# Reading the interface between a minibinder and PatD

The target is the cyanobacterial heterocyst frequency control protein PatD, possibly just one domain of it: MTAPPYLEQVRVLQQALDEPIWEQALIEPTQLKQQIQTVKELYTQYQWLSQPDVVEENLAQRFRSIVVEIDKQLRLLEIDGLFLQNARQAATQTQRRDQIRDRLVLLNRYCEALLQL

The starting design is a 67-residue helical minibinder: SEEEALQKERLELVDEVLKKGIEKSGGEETPEVISLEEELAEIVAKAENEDDLKLGIEILRKRLASL

The predicted pose of the binder on its target:
Amino acid sequence: MTAPPYLEQVRVLQQALDEPIWEQALIEPTQLKQQIQTVKELYTQYQWLSQPDVVEENLAQRFRSIVVEIDKQLRLLEIDGLFLQNARQAATQTQRRDQIRDRLVLLNRYCEALLQL
Amino acid sequence: SEEEALQKERLELVDEVLKKGIEKSGGEETPEVISLEEELAEIVAKAENEDDLKLGIEILRKRLASL
């Protein structure tokens, strides 16, 4: 009997989303692109949507639902980075940074939901 | 990798449309540019495949060209 492999993958992703470096990255466009890429690579590397047999059948529907949301939020996070890079007004830059912070919090909560399955 | 190339192409297409919208607004961050960003995000969030994404972005590009 082996432990579910997705648990460690989820913990690694959650840890990357919770790094204190994100606040510095929000000020530095190159660092932000790098941090977003790191998170996307962690998600892509494990191919979470292609591993349905790693959860018990009674949990599979909830697992898939949460992963679909994580996938959507990561696509939007990438777009947020582009919008921040192109923002010209301080108010817009602040709004975009707040949106990224909110998305990171939301992604962290989805990871926690996977860990509690 | 093929998946990385598709993601890069997606981002480049969004960036291209956004830069055109900014150019049309005289380099200013107008309500039209903000609205374009919202539409781009909606397309990305709702697209179920790359063909749907490219179609939605092309519709926006054509609308910008008609201004």

The site on PatD is mostly helical. It offers a hydrophobic strip (Leu76, Ile79, Leu82, Phe83), charged residues including Lys72, Arg75, Glu78 and Arg96, and a loop from Ala87 to Gln89. The binder meets it with its first two helices and the loop between them.

All structures and effects on binding here are computed predictions, with no laboratory measurements behind them. Each mutant is built on the incumbent, the best design so far, and compared with it.

## 1. Ala5→Glu

Ala5, in the binder's first helix, has no steady contact with PatD. The mutant ranks about level with the incumbent, which stays. Glutamate finds no partner either, so the added charge probably just faces solvent.

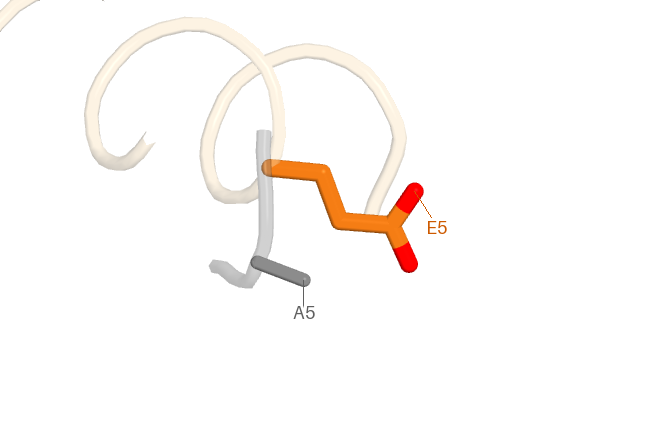
Ala5→Glu with the old binder laid onto the new pose, old side chain gray and new orange; target residues, blue in these close-ups, are too distant to appear. In every panel, a dashed line is a polar contact in that particular model; the discussion ignores those that don't recur across predictions.

## 2. Glu37→Ile

Glu37, in the second helix, rests against the target's Phe83 and forms a salt bridge with its Arg96. With isoleucine, the design ranks far lower and has no reliable predicted pose. Isoleucine is hydrophobic enough for a phenyl ring but cannot pair with arginine, which likely explains the drop.

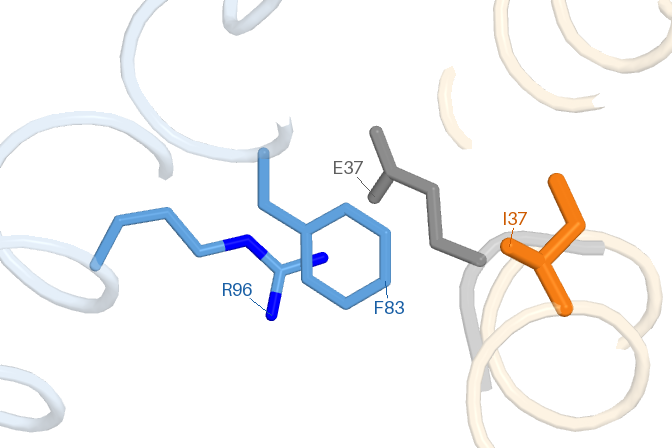
Glu37→Ile beside the target's Phe83 and Arg96.

## 3. Asp15→Lys + Glu37→Ile + Glu50→Lys

Binder Asp15 touches the target's Leu82, Glu37 meets Phe83 and Arg96, and Glu50, in the third helix, has no lasting contact. This mutant ranks far lower, with its placement uncertain. Glu37→Ile did as much alone, so we learn little about the lysines except that they do not rescue it.

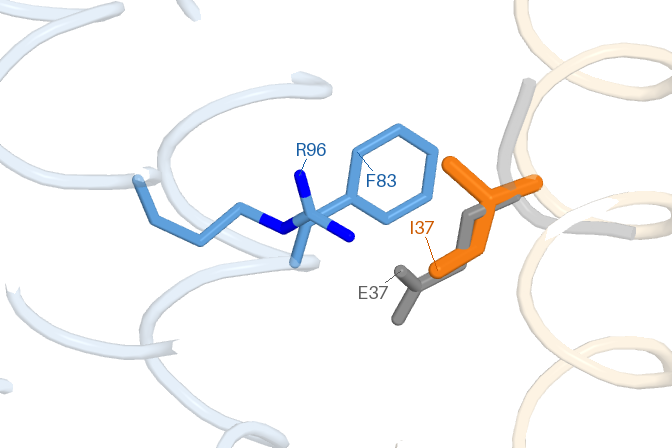
The Glu37→Ile edit with PatD's Phe83 and Arg96.

## 4. Glu48→Asp

Glu48 sits in the loop after the binder's second helix, without a steady partner. Shortening it leaves the ranking essentially unchanged, and the edit is not kept. Asp48 does form a salt bridge with the target's Arg75, but exposed ion pairs compete with water and may add little.

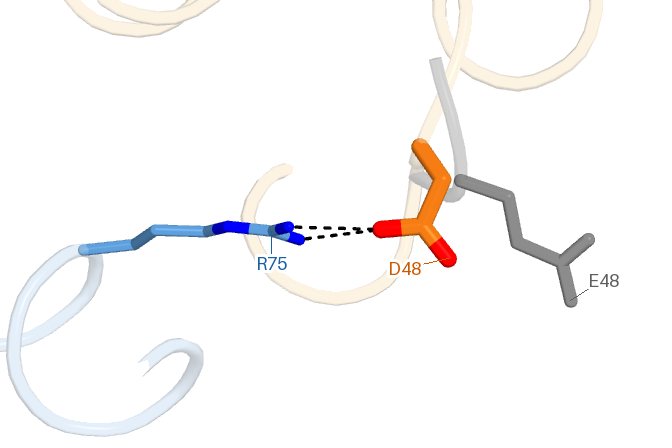
Glu48→Asp next to the target's Arg75.

## 5. Leu11→Arg + Lys19→Asn + Glu29→Ala

In the first helix, Leu11 lies against PatD's Glu78 and Lys19 grazes its Asn86. The binder's loop residue Glu29 nestles against Arg88, Gln89 and Thr92, hydrogen bonding to Thr92 and to the backbone of the other two.

The combination ranks far lower and yields no trustworthy pose. Putting a charge in place of Leu11 or removing Glu29's hydrogen bonds could contribute, but the edits cannot be separated here.

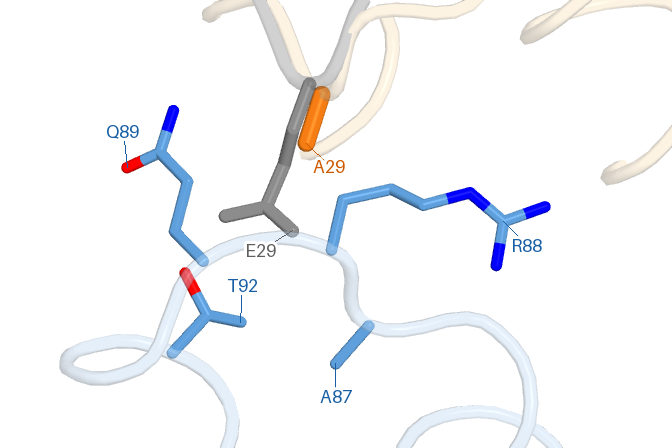
Glu29→Ala, laid onto the earlier pose, with the target's Ala87, Arg88, Gln89 and Thr92.

## 6. Arg10→Asp + Leu18→Phe + Glu37→Phe

Binder Arg10 leans on the target's Arg75, close to the like-charged Lys40. Leu18 touches Phe83 and Asn86, while Glu37 holds Phe83 and Arg96.

The mutant ranks lower. Asp10 has no steady contact, though binder Gln7 now reaches Lys40. Phe18 spreads across Ile79, Leu82, Phe83 and Asn86, and Phe37 keeps Phe83 but has no salt bridge. The broader packing may not make up for that lost pairing, although no edit is isolated.

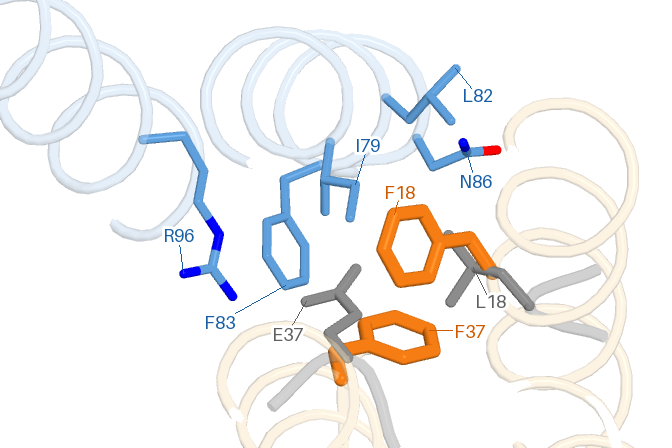
Leu18→Phe and Glu37→Phe with PatD's Ile79, Leu82, Phe83, Asn86 and Arg96.

## 7. Lys8→Ala + Asp15→Lys + Glu38→Asn

Of these binder residues, only Asp15 steadily touches PatD, at Leu82. The mutant ranks higher and becomes the incumbent, carrying all three edits forward.

Lys15 still touches Leu82, while Ala8 and Asn38 make no lasting contact. The pose shifts: binder Glu28 gains packing and a salt bridge with the target's Arg88, and Ala47's backbone hydrogen bonds to Arg75. Meanwhile Val14 loosens from Ile79 and Leu82, and Leu18 leaves Asn86. Lysine's longer hydrocarbon stem may suit a leucine neighbor, but the credit belongs to the set.

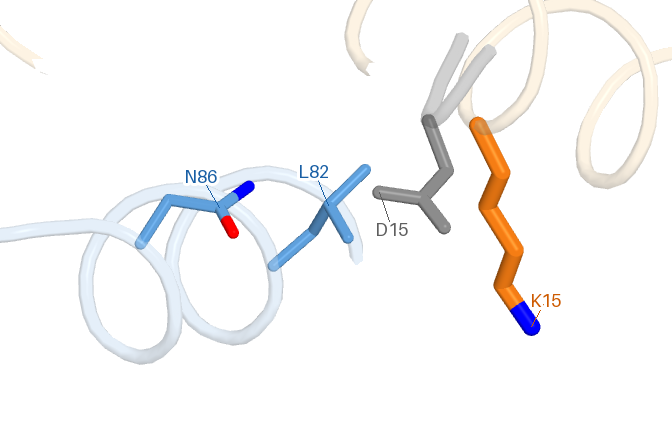
Asp15→Lys near the target's Leu82 and Asn86.

## 8. Glu4→Lys + Glu28→Tyr + Glu37→Asp

Binder Glu4 has no steady partner, whereas Glu28 pairs with the target's Arg88 and Glu37 with its Arg96. The result ranks far lower, without a dependable pose. Tyrosine removes one charge, and aspartate may be too short to deliver the other, though neither explanation is tested alone.

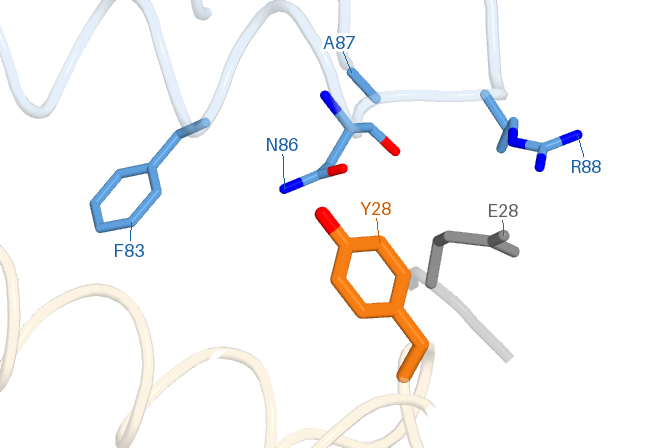
Glu28→Tyr, laid onto the earlier pose, with PatD's Phe83, Asn86, Ala87 and Arg88.

## 9. Val14→Met + Glu28→His + Glu37→Met

Val14 only brushes the target's Ile79 and Leu82, and the two glutamates pair with Arg88 and Arg96. This design ranks far lower and cannot be placed with confidence. Methionine approximates glutamate's length without its charge, so losing the Arg96 bridge is again a suspect, alongside the other edits.

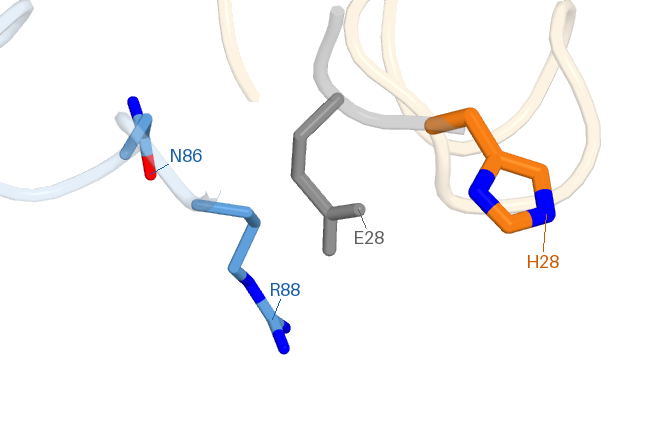
Glu28→His, laid onto the earlier pose, with the target's Asn86 and Arg88.

## 10. Glu37→Ile

This edit returns on the new incumbent, where Glu37 still contacts PatD's Phe83 and Arg96. The mutant ranks far lower, with no convincing pose. The dependence on glutamate evidently survives the shift in binding position.

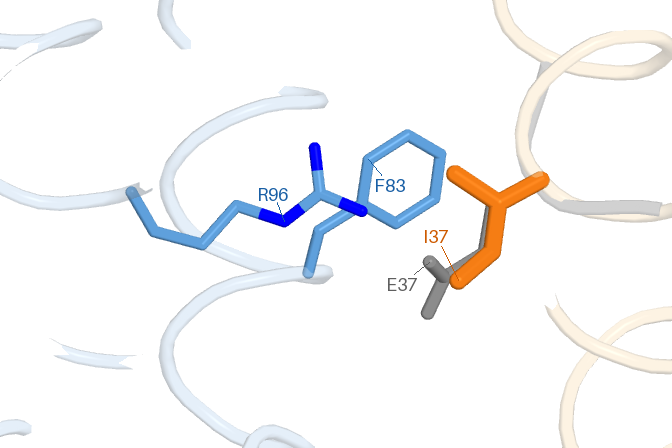
Glu37→Ile, laid onto the earlier pose, with the target's Phe83 and Arg96.

## 11. Leu18→Ser + Glu28→Asp + Glu37→Val

Leu18 covers the target's Leu82 and Phe83, while Glu28 and Glu37 hold their arginines. Together the edits rank far lower and leave the pose unresolved. Serine offers little hydrophobic surface, aspartate shortens the reach toward Arg88, and valine cannot pair with Arg96. Given the isoleucine results, the valine might suffice to explain it.

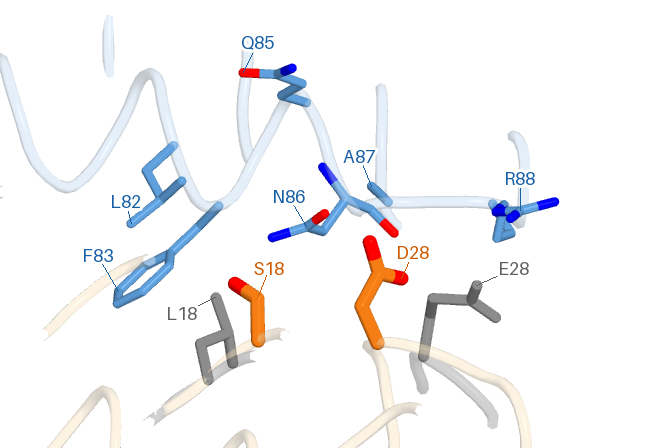
Glu28→Asp and Leu18→Ser, laid onto the earlier pose, with PatD's Leu82, Phe83 and Gln85 through Arg88.

## 12. Ala45→Asp

Near the end of the second helix, Ala45 fits against the target's Lys72 and Leu76, and its backbone hydrogen bonds to Arg75. Aspartate ranks far lower.

Asp45 keeps Leu76, but its backbone bonds to Lys72 instead. Binder Val44 gains Leu76 while losing its Arg75 hydrogen bond, and Glu28 releases Arg88. Despite the positive charges nearby, this spot may be too snug for a larger, polar group.

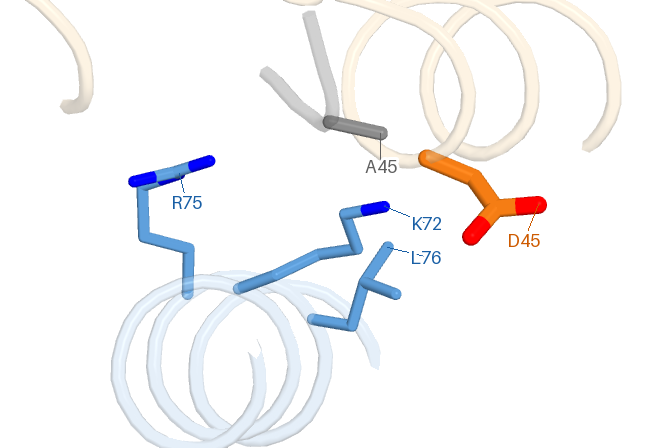
Ala45→Asp among the target's Lys72, Arg75 and Leu76.

## 13. Glu29→Leu + Leu40→Phe + Val44→Ile

Glu29 hydrogen bonds to the target's loop and Thr92, and binder Leu40 skims Phe83. Val44 touches Ile79 and Arg75, bonding to the latter through its backbone.

The mutant ranks far lower. The pose moves, and none of the new residues keeps a steady contact. Binder Glu28 also loses Arg88, and Ala45 its bond to Arg75. Extra bulk may unseat the binder, but which edit is responsible is unclear.

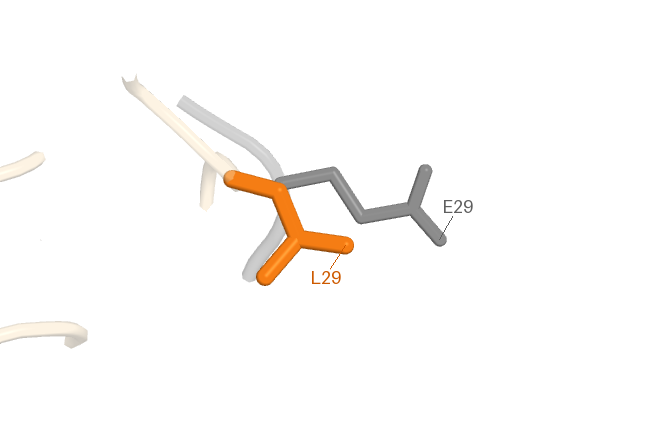
Glu29→Leu, with the old binder laid onto the new pose and no target residue close enough to draw.

## 14. Ala45→Thr

Here a small, neutral, branched residue replaces the alanine that meets PatD's Lys72, Arg75 and Leu76. It ranks far lower.

Thr45 retains Leu76 and the backbone bond to Arg75, but not Lys72. Farther away, binder Leu18 trades Leu82 for Asn86, and Glu28 takes over Glu29's bond to the Arg88 backbone. Since both aspartate and threonine fare poorly, size or polarity seems a likelier cause than charge alone. Both also favor helices less than alanine does.

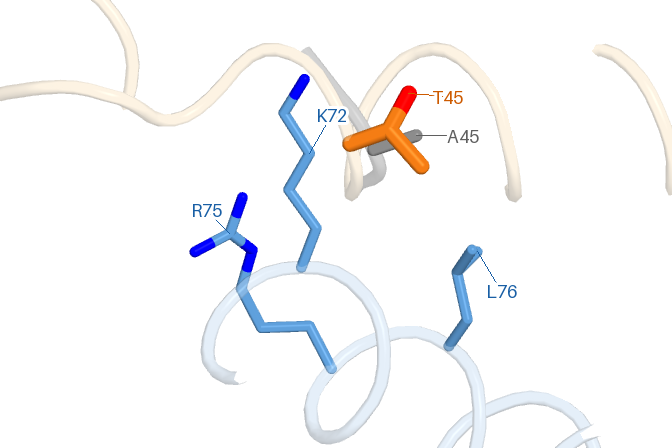
Ala45→Thr with the target's Lys72, Arg75 and Leu76.

## 15. Glu29→Gly

This edit removes the side chain that contacts the target's Arg88, Gln89 and Thr92. The ranking hardly moves, and the incumbent stays.

Gly29 has no steady contact. Binder Glu28 gives up its salt bridge but now touches Ala87 and bonds to Arg88's backbone, while Val14 replaces Leu18 against Leu82. A flexible loop may let the neighbor compensate. Losing Glu29's contacts is therefore unlikely to be the whole explanation for mutants 5 and 13.

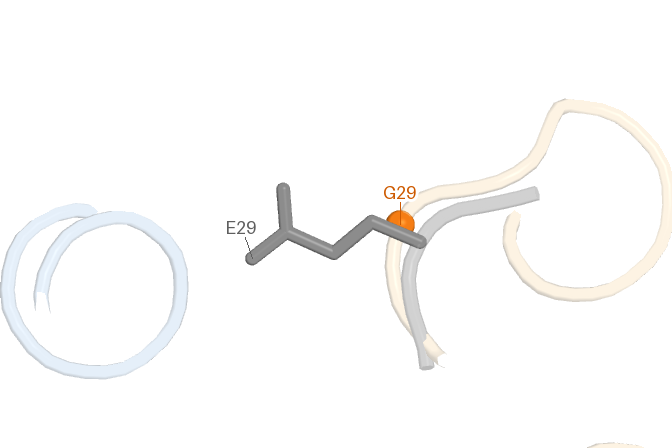
Glu29→Gly, with the old binder laid onto the new pose and no target residue within drawing range.

## 16. Val44→Ile

Val44 touches PatD's Arg75 and Ile79 and makes a backbone hydrogen bond to Arg75. With one more carbon, the mutant ranks higher and takes over as incumbent.

Ile44 itself has no steady target contact. Instead, binder Glu3 forms a salt bridge with Arg75, and Gln7 rests on Arg75 while hydrogen bonding to Glu78. Leu18 loses Leu82, and Glu28 loses Arg88. The benefit looks indirect, perhaps through altered packing between the binder's helices. This edit was also in mutant 13, so the drop there probably involved its companions.

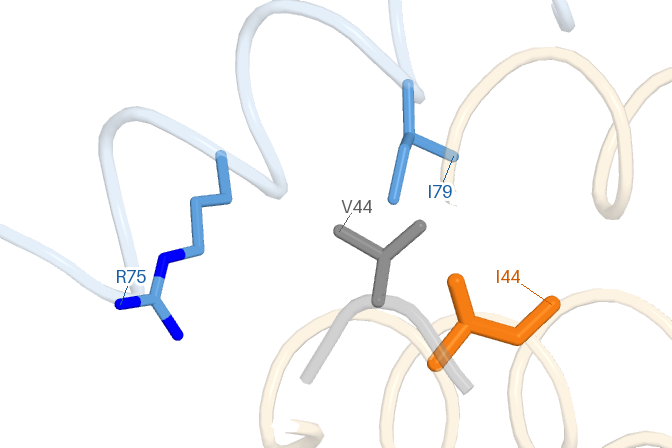
Val44→Ile with the target's Arg75 and Ile79.

## 17. Glu37→Ile + Ala41→Asp + Ile44→Val

Binder Glu37 and Ala41 both touch the target's Phe83, Glu37 also pairs with Arg96, and Ile44 has no steady contact. This mutant ranks far lower and lacks a credible pose. It removes the salt bridge, puts a charge beside an aromatic ring and reverses a favorable edit, any of which could contribute.

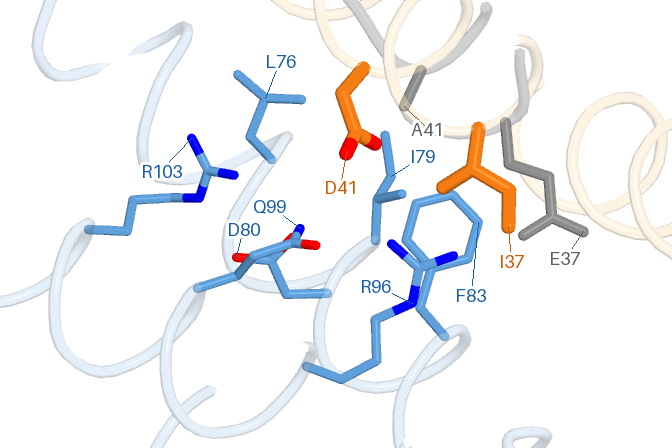
Glu37→Ile and Ala41→Asp, laid onto the earlier pose, with PatD's Leu76, Ile79, Asp80, Phe83, Arg96, Gln99 and Arg103.

## What PatD wants from a binder

The best design is mutant 16, carrying Lys8→Ala + Asp15→Lys + Glu38→Asn + Val44→Ile: SEEEALQAERLELVKEVLKKGIEKSGGEETPEVISLENELAEIIAKAENEDDLKLGIEILRKRLASL

It ranks far higher than the start, and its interface is predicted with confidence.

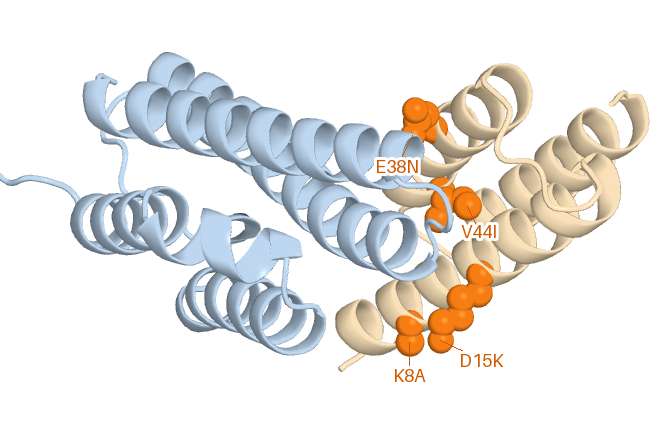
The final complex, with PatD pale blue, the binder pale orange and side chains that differ from the start as orange spheres.

The predictions most clearly favor glutamate at binder position 37, lying against the target's Phe83 and pairing with its Arg96. Every mutant that replaces it ranks lower, though only isoleucine is tested alone. They also favor alanine at 45, against Leu76, and isoleucine over valine at 44.

In the best model, binder Leu11, Val14, Leu18, Ala41 and Lys15 cover the hydrophobic patch of Ile79, Leu82 and Phe83, suggesting a need for nonpolar surface there. Polar groups line the edges: binder Glu3 and Glu48 pair with Arg75, Gln7 bonds to Glu78, and Asn38 now bonds to Arg96 and Gln99. Binder Glu29 engages the target's loop, although glycine served about as well in an earlier incumbent.

The predictions argue against trading Glu37 for a hydrophobic residue, putting larger polar side chains at 45, or assuming that an extra salt bridge will improve a design.